User: The target is Fur-regulated basic protein FbpA from Bacillales, possibly a single domain of it.

Target sequence: MYKLTNAQQLLLFQLSKPYHDGEKHHPKDAYNTRTVESLVKLKLIEEYHYNRFLHGAIRLTDEGKRTLMDL

Starting nanobody, numbered sequentially along the chain: QVQLQESGGGLVQAGGSLRLSCKASGITSNISIMTWYRQAPGKERELVALIYRNGNTLTVDSVKGRFTISRDNVQNTVYLEMNNLKPEDTAVYYCNALSSSDFRHYWGQGTQVTVSS

Backbone model:
């Protein structure tokens, strides 16, 4: 069980649904850098290449999904 | 298979109060997070409040102190108590549930809230 801040919990929740209509992938740049980095370090989210985003995309890992649902 | 039905919307004068309800039915044993969104005419749908399975809540700054989200896990119902309503709160309010069984979001059809000045 992780002790997560409200910002971390909100980011996990936001990644559980598409970024918006017409784009399911979440740009890394759309979110607070510290929050993204902290969740990557915890292995609750991961970065990946997506050709429409200059600095990559982020998504929940399997552990991130489990963590969100247990909150 | 989760179905959501909102109720409790209506017309109210500024300063008034409303209580929205959202009843979940279908395969409800695995509902995790329940959320209220709203969408005003010509605007994008926006998060208003959410409540986690453990009962912790998050409420956006624009409604903090005025709106309260709560849930009844026995009745699979989430509530949004709205106090000190303002014309800018006028919107269709949507209920959302995240189901852990398929990791999908389910949406209600919405309930109109209109706040007159």
């Amino acid at each position: 069980m992780y002790k997560l801040t409200n910002a971390q919990q909100l980011l996990l929740f936001q990644l559980s649904k598409p970024y918006h209509d017409g784009e399911k992938h979440h740009p890394k740049d759309a979110y607070n850098t510290r929050t993204v980095e902290s969740l990557v370090k915890l292995k609750l989210i991961e970065e990946y290449h997506y050709n429409r985003f200059l600095h990559g995309a982020i998504r929940l890992t399997d552990e991130g999904k489990r963590t969100l649902m247990d909150l | 298979q989760v179905q959501l039905q909102e109720s409790g919307g209506g017309l109210v004068q500024a300063g008034g109060s409303l209580r929205l309800s959202c009843k979940a039915s279908g395969i409800t044993s695995n509902i995790s997070i329940m959320t209220w969104y709203r969408q005003a005419p010509g605007k994008e749908r926006e998060l208003v409040a959410l409540i986690y399975r453990n009962g912790n809540t998050l409420t956006v700054d624009s409604v903090k102190g005025r709106f309260t989200i709560s849930r009844d896990n026995v009745q699979n119902t989430v509530y949004l108590e709205m106090n000190n309503l303002k014309p800018e709160d006028t919107a269709v309010y949507y209920c959302n549930a995240l189901s852990s069984s398929d990791f999908r979001h389910y949406w209600g059809q919405g309930t109109q809230v209109t706040v007159s000045s």

Model: All structures and binding outcomes here come from computed models of the complex, not from measurements.

User: Is the L58V + F103H candidate predicted to be a stronger binder than the starting design, or a weaker one?

Model: A much weaker one. Binder F103, in CDR3, packs against target S16, L60, K65, L68 and M69, whereas histidine keeps only M69. In CDR2, the shorter valine loses L58's contact with target L10. Both substitutions give up hydrophobic contact, so either could be responsible.

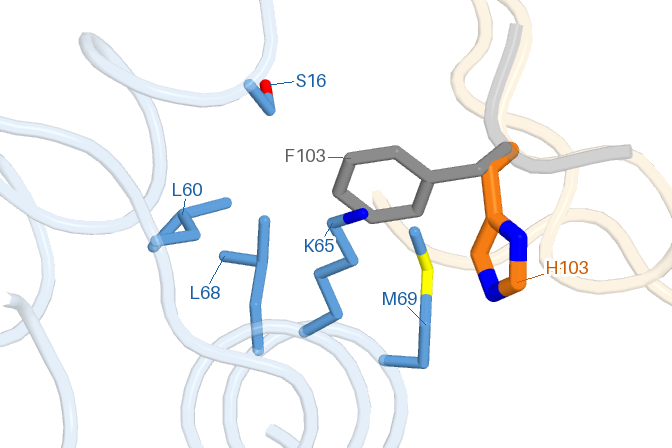
F103H beside target S16, L60, K65, L68 and M69, with the old side chain gray, the new one orange and target residues blue. Dashes in these pictures mark polar contacts in a single prediction; some don't hold up in repeat predictions, and the text doesn't count them.

User: Does T35M + L50Y leave predicted affinity intact?

Model: No, it drops sharply. Binder positions 35 in CDR1 and 50 in CDR2 both still pack on target F13, and the tyrosine adds a hydrogen bond to target Q9. However, binder N54 loses its hold on the target's last residue, L71. Two larger side chains around F13 may shift the fit.

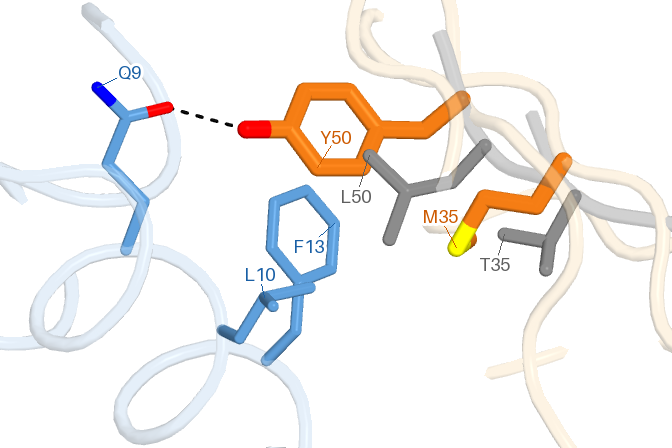
L50Y and T35M with target Q9, L10 and F13.

User: How would you categorise the modelled effect of Y52K?

Model: Affinity-reducing. Binder Y52, in CDR2, lies against target Q9 and L71. Lysine still touches L71 but trades the packing on Q9 for a hydrogen bond, while binder S32 and N54 lose hydrogen bonds to the target backbone. A flexible, charged chain probably supports this region less well than a flat ring.

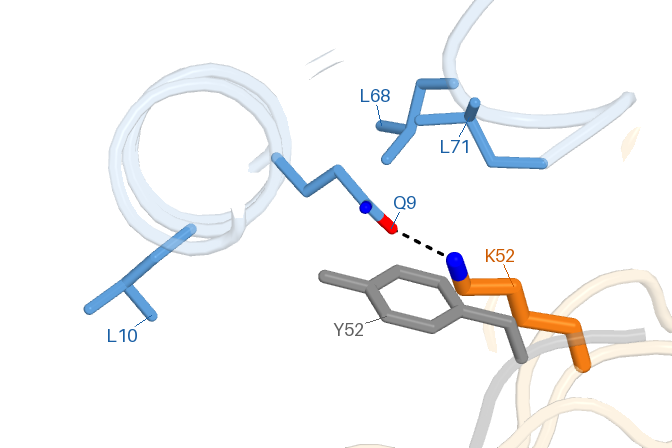
Y52K with target Q9, L10, L68 and L71.

User: Should we expect stronger or weaker binding from R53V + L98Q?

Model: Far weaker, and the model cannot place the binder reliably. In the starting design, the backbone of binder R53 hydrogen-bonds to that of target L71, and L98 in CDR3 rests on target L68. Polar glutamine may suit that greasy spot poorly, but there are no trustworthy new contacts to judge by.

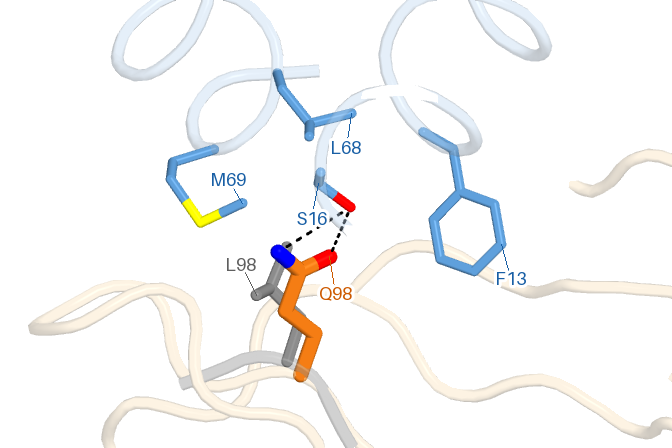
L98Q near target F13, S16, L68 and M69.

User: Does predicted affinity survive L50F + S100L?

Model: No, it falls steeply, again without a dependable binding arrangement. Binder L50 ordinarily meets target F13, and S100 in CDR3 meets target M69. Both replacements are bulkier, so crowding is plausible, though unconfirmed.

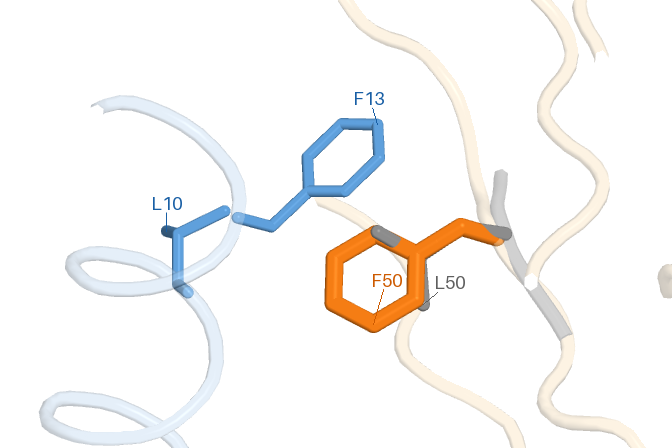
L50F near target L10 and F13.

User: Is Y52F computed to enhance affinity, reduce it or be neutral?

Model: It is neutral, so the starting design remains the current lead. Phenylalanine keeps the packing on target Q9 and L71, suggesting that the ring matters and the hydroxyl is dispensable. New contacts from binder Y37 to target F13 and binder L58 to target N6 bring no clear benefit.

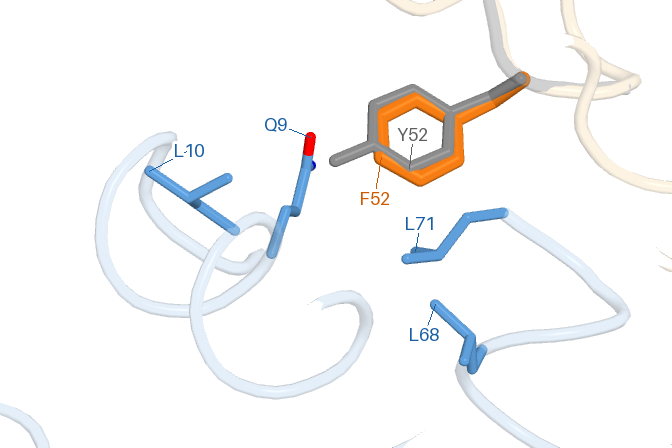
Y52F with target Q9, L10, L68 and L71.

User: Which describes I31T in the predictions, a stronger binder or a weaker one?

Model: A stronger one, and it becomes the current lead. Binder I31, in CDR1, has no consistent target contact, and threonine only grazes target M69. Around it, binder S32 releases M69, I33 and R53 settle against it, and L98 reaches target F13. The benefit therefore seems indirect, perhaps through how the loop sits.

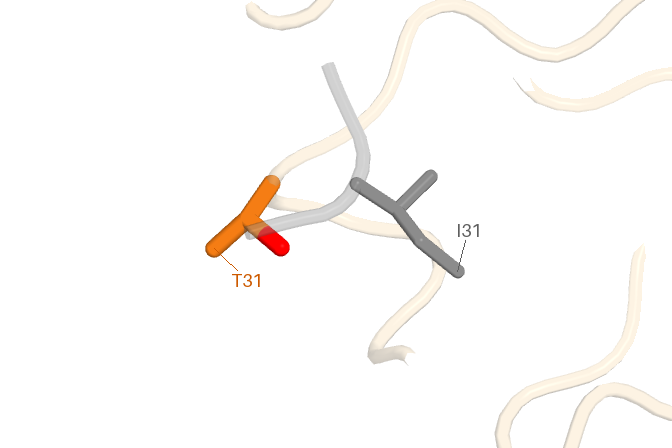
I31T, with no target residue near enough to be drawn.

User: With R53K + N54S added, is expected affinity unchanged?

Model: No, it increases, and both substitutions join the current lead. Binder R53 engages target M69, whereas lysine forms a salt bridge with target D70 and a backbone hydrogen bond with L71. Serine at 54 keeps the backbone pairing with L71 but loses asparagine's packing. The charge pair is an attractive explanation, although neither substitution is tested alone.

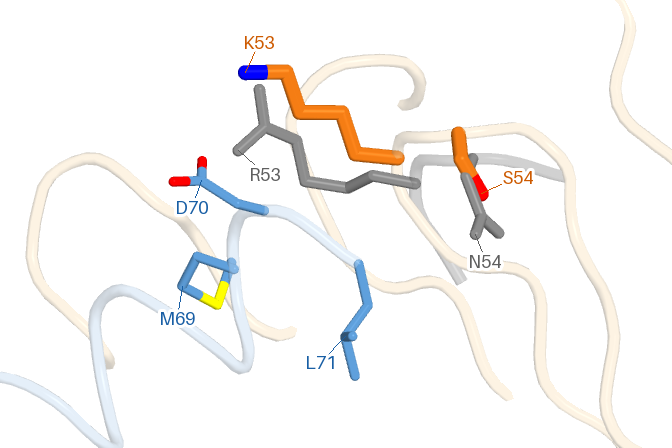
R53K and N54S with target M69, D70 and L71.

User: Which category of predicted effect fits Y52Q + F103I?

Model: Strongly affinity-reducing. Glutamine retains the hydrogen bond that binder Y52 now makes to target Q9, but not the packing against it. Isoleucine at 103 reaches target K65 and M69 while losing S16, L60 and L68, and the salt bridge to target D70 disappears. Being hydrophobic is apparently no substitute for a ring's breadth.

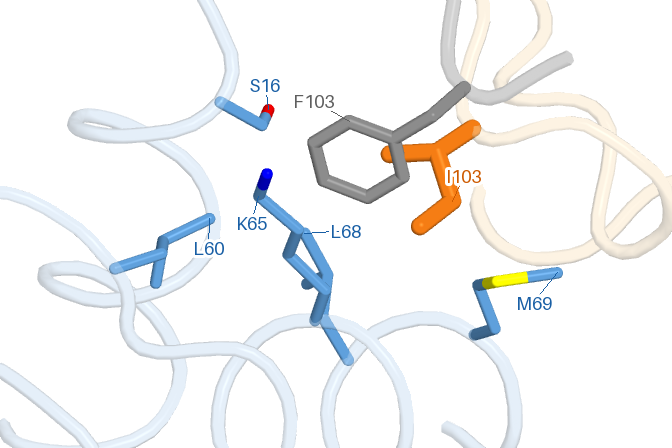
F103I with target S16, L60, K65, L68 and M69.

User: Is L50K + S100G modelled as stronger or weaker than the current lead?

Model: Weaker. Lysine still packs on target F13, and glycine, like serine, only brushes target M69. Elsewhere, binder Y52 loses its packing on target Q9, and K53 its backbone bond to target L71. A charge beside F13 or a floppier CDR3 could each be costly.

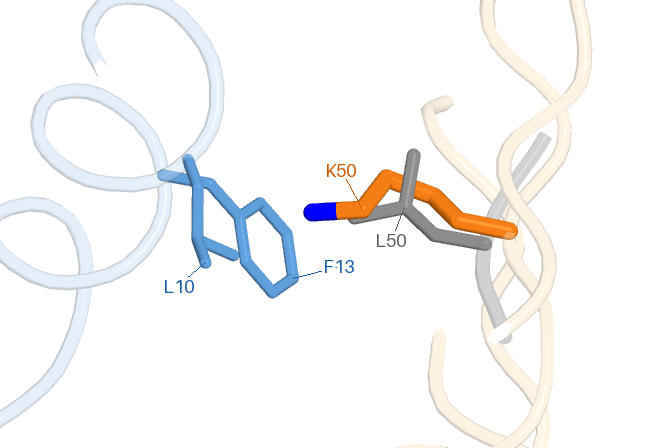
L50K with target L10 and F13.

User: Does Y52I + F103Y preserve computed affinity?

Model: No, the loss is large. Isoleucine at 52 keeps target L71 but lets go of Q9. Tyrosine at 103 keeps target S16, K65 and M69 but loses L60 and L68, perhaps because its hydroxyl is unwelcome among leucines. The salt bridge to target D70 and binder S54's backbone bond to L71 also go, so the damage cannot be pinned on one site.

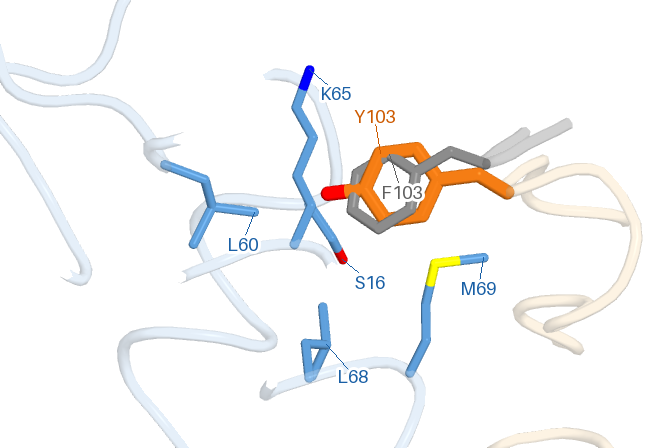
F103Y with target S16, L60, K65, L68 and M69.

User: How do the predictions classify S29F + Y52F?

Model: Affinity-enhancing, and this candidate becomes the current lead. Binder F52 gives up the hydrogen bond to target Q9 but keeps packing on Q9 and L71, while K53 now packs against target D70. Position 29, in CDR1, has no lasting target contact before or after. Since Y52F alone was neutral earlier, F29 may help indirectly, but the background differs and the contacts do not settle it.

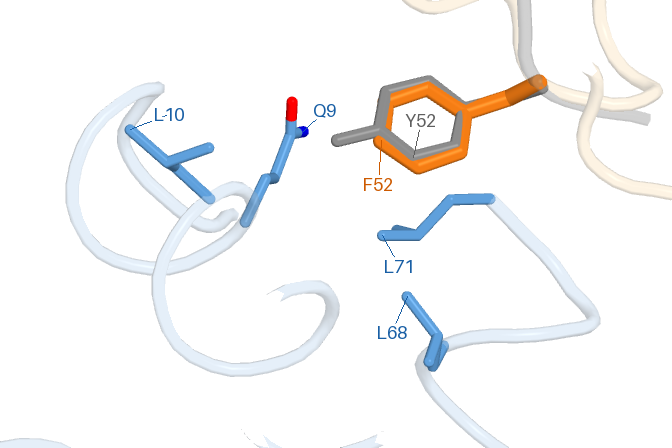
Y52F with target Q9, L10, L68 and L71.

User: Is S100A + S101T expected to bind more strongly or more weakly?

Model: Neither; it is predicted to bind equivalently, and is not carried forward. Alanine turns binder S100's glancing touch on target M69 into packing, while position 101 stays clear of the target. This part of CDR3 seems to tolerate modest changes.

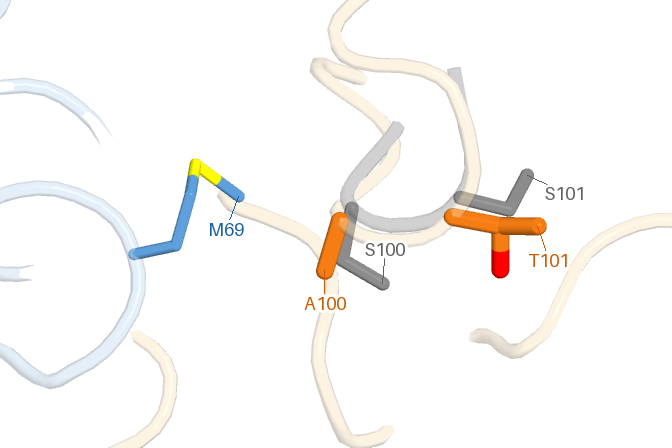
S100A and S101T beside target M69.

User: Does F52Y + K53R leave modelled affinity intact?

Model: Yes, and the current lead stays. Tyrosine restores the hydrogen bond to target Q9, and arginine both packs on target D70 and forms the salt bridge, as lysine does. Binder S54 loses a hydrogen bond to target L71. In this setting, either ring and either positive side chain appear to serve.

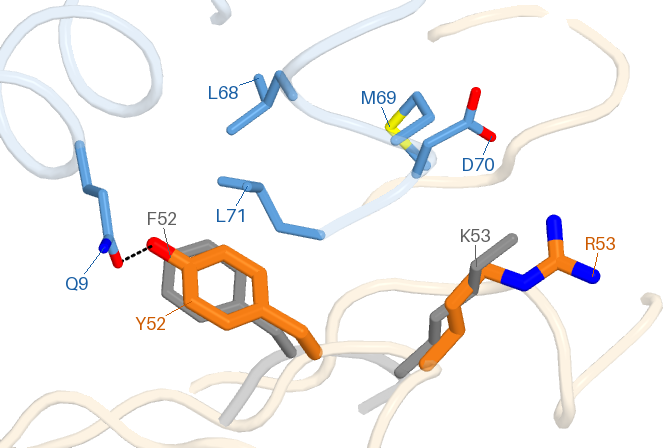
F52Y and K53R with target Q9, L68, M69, D70 and L71.

User: Is I33Y + H105D enhancing, reducing or neutral for predicted affinity?

Model: Strongly reducing. Binder H105, in CDR3, packs on target F13, S16 and K17 and hydrogen-bonds to both the side chain and backbone of S16. Aspartate exchanges all that for a salt bridge with K17. In CDR1, tyrosine at 33 keeps target F13 and L68 and bonds to the L68 backbone, but loses M69. The salt bridge to target D70 vanishes too, and the new polar contacts evidently fail to compensate.

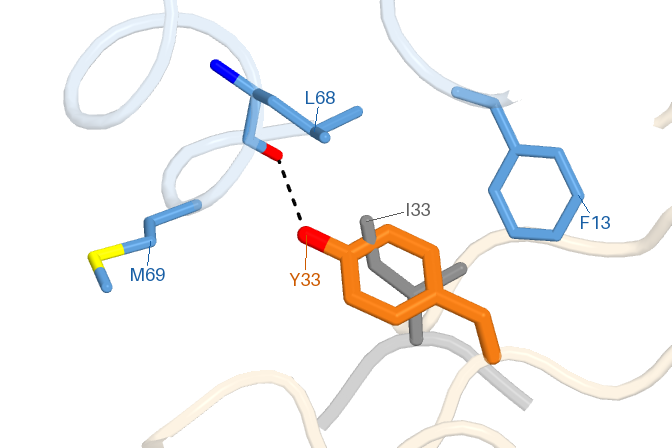
I33Y with target F13, L68 and M69.

User: Would I33V make a stronger or weaker binder in the models?

Model: Neither; it binds about equally, and I33 is retained. Valine keeps target F13 and M69 but loses L68, which binder L98 picks up. A neighbour seems able to cover for a slightly smaller side chain here.

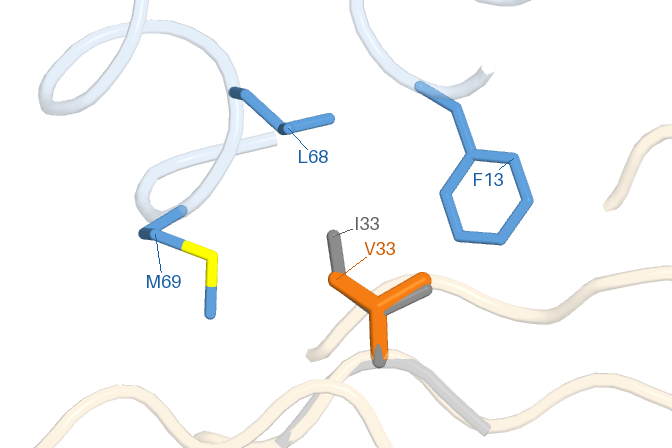
I33V with target F13, L68 and M69.

User: Does expected affinity hold with T35F + L50M?

Model: No, it drops greatly. Both new side chains still contact target F13, but binder I33 loses F13, framework residue Y37 loses target K17, and H105 loses its bond to the backbone of target S16. As with T35M + L50Y, extra bulk may push the neighbours away from the target.

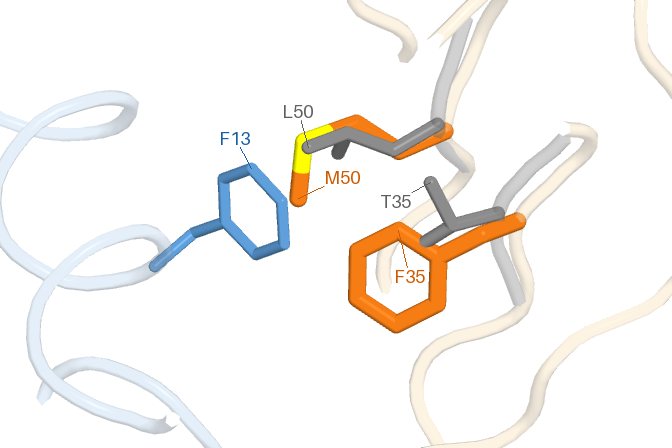
T35F and L50M around target F13.

User: What is the predicted category for N56S?

Model: Affinity-neutral, so it is not adopted. Binder N56, in CDR2, only skims target Q9, and serine makes no persistent contact. There seems to be little to lose at this edge.

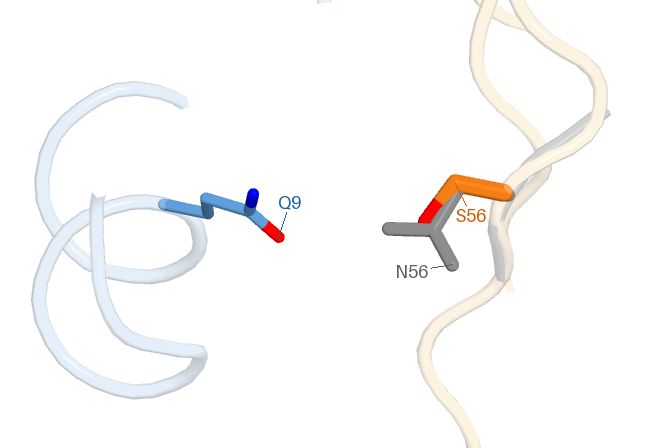
N56S near target Q9.

User: Is L50Y + H105Q computed to be the stronger or weaker binder against the current lead?

Model: The weaker one. Tyrosine at 50 adds target L10 to its F13 contact, but binder L58 loses target N6 and Q9. Glutamine at 105 keeps the bond to the backbone of target S16 and both packs on and bonds to K17, yet lacks histidine's packing on F13 and S16. Either substitution may disturb the fit around F13.

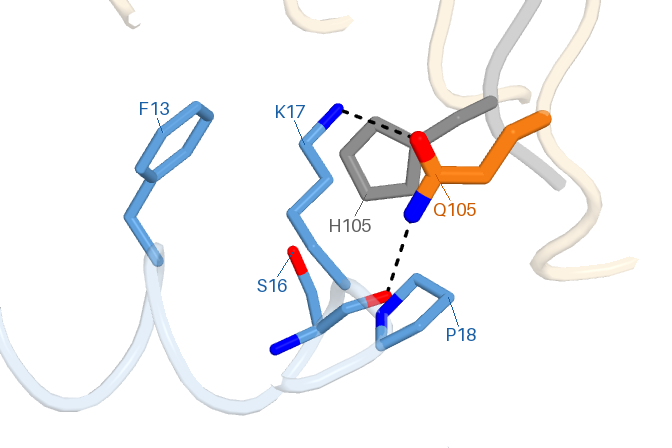
H105Q with target F13, S16, K17 and P18.

User: Which design is best overall, and what does this target want from a binder?

Model: The best carries S29F + I31T + Y52F + R53K + N54S. It is predicted to bind far better than the starting design, with a confidently modelled interface.

Final sequence: QVQLQESGGGLVQAGGSLRLSCKASGITFNTSIMTWYRQAPGKERELVALIFKSGNTLTVDSVKGRFTISRDNVQNTVYLEMNNLKPEDTAVYYCNALSSSDFRHYWGQGTQVTVSS

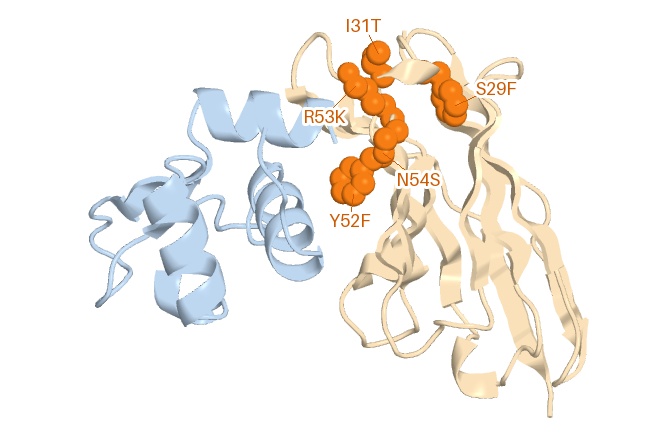
The whole final complex, with the target pale blue, the binder pale orange and side chains that differ from the start as orange spheres.

The predictions favor a close hydrophobic fit around target F13, L68 and M69. On the binder, that means isoleucine or valine at 33, threonine at 35, leucine at 50 and 98, and phenylalanine at 103, which also reaches target S16, L60 and K65. Histidine at 105 combines packing with hydrogen bonds to target S16, while Y37 meets target K17 and L58 covers target N6, Q9 and L10.

At the target's C-terminus, they favor phenylalanine or tyrosine at binder 52 against Q9 and L71, lysine or arginine at 53 opposite D70, and backbone pairing between 54 and L71. Away from the main contacts, T31 is favored, F29 may help, and positions 56, 100 and 101 accept small changes.

The models argue against added bulk at binder 35 and 50, losing the ring at 52, replacing F103 or H105, and trading broad packing for an isolated polar bond. Most of these warnings come from paired substitutions, so they are less certain for any single position.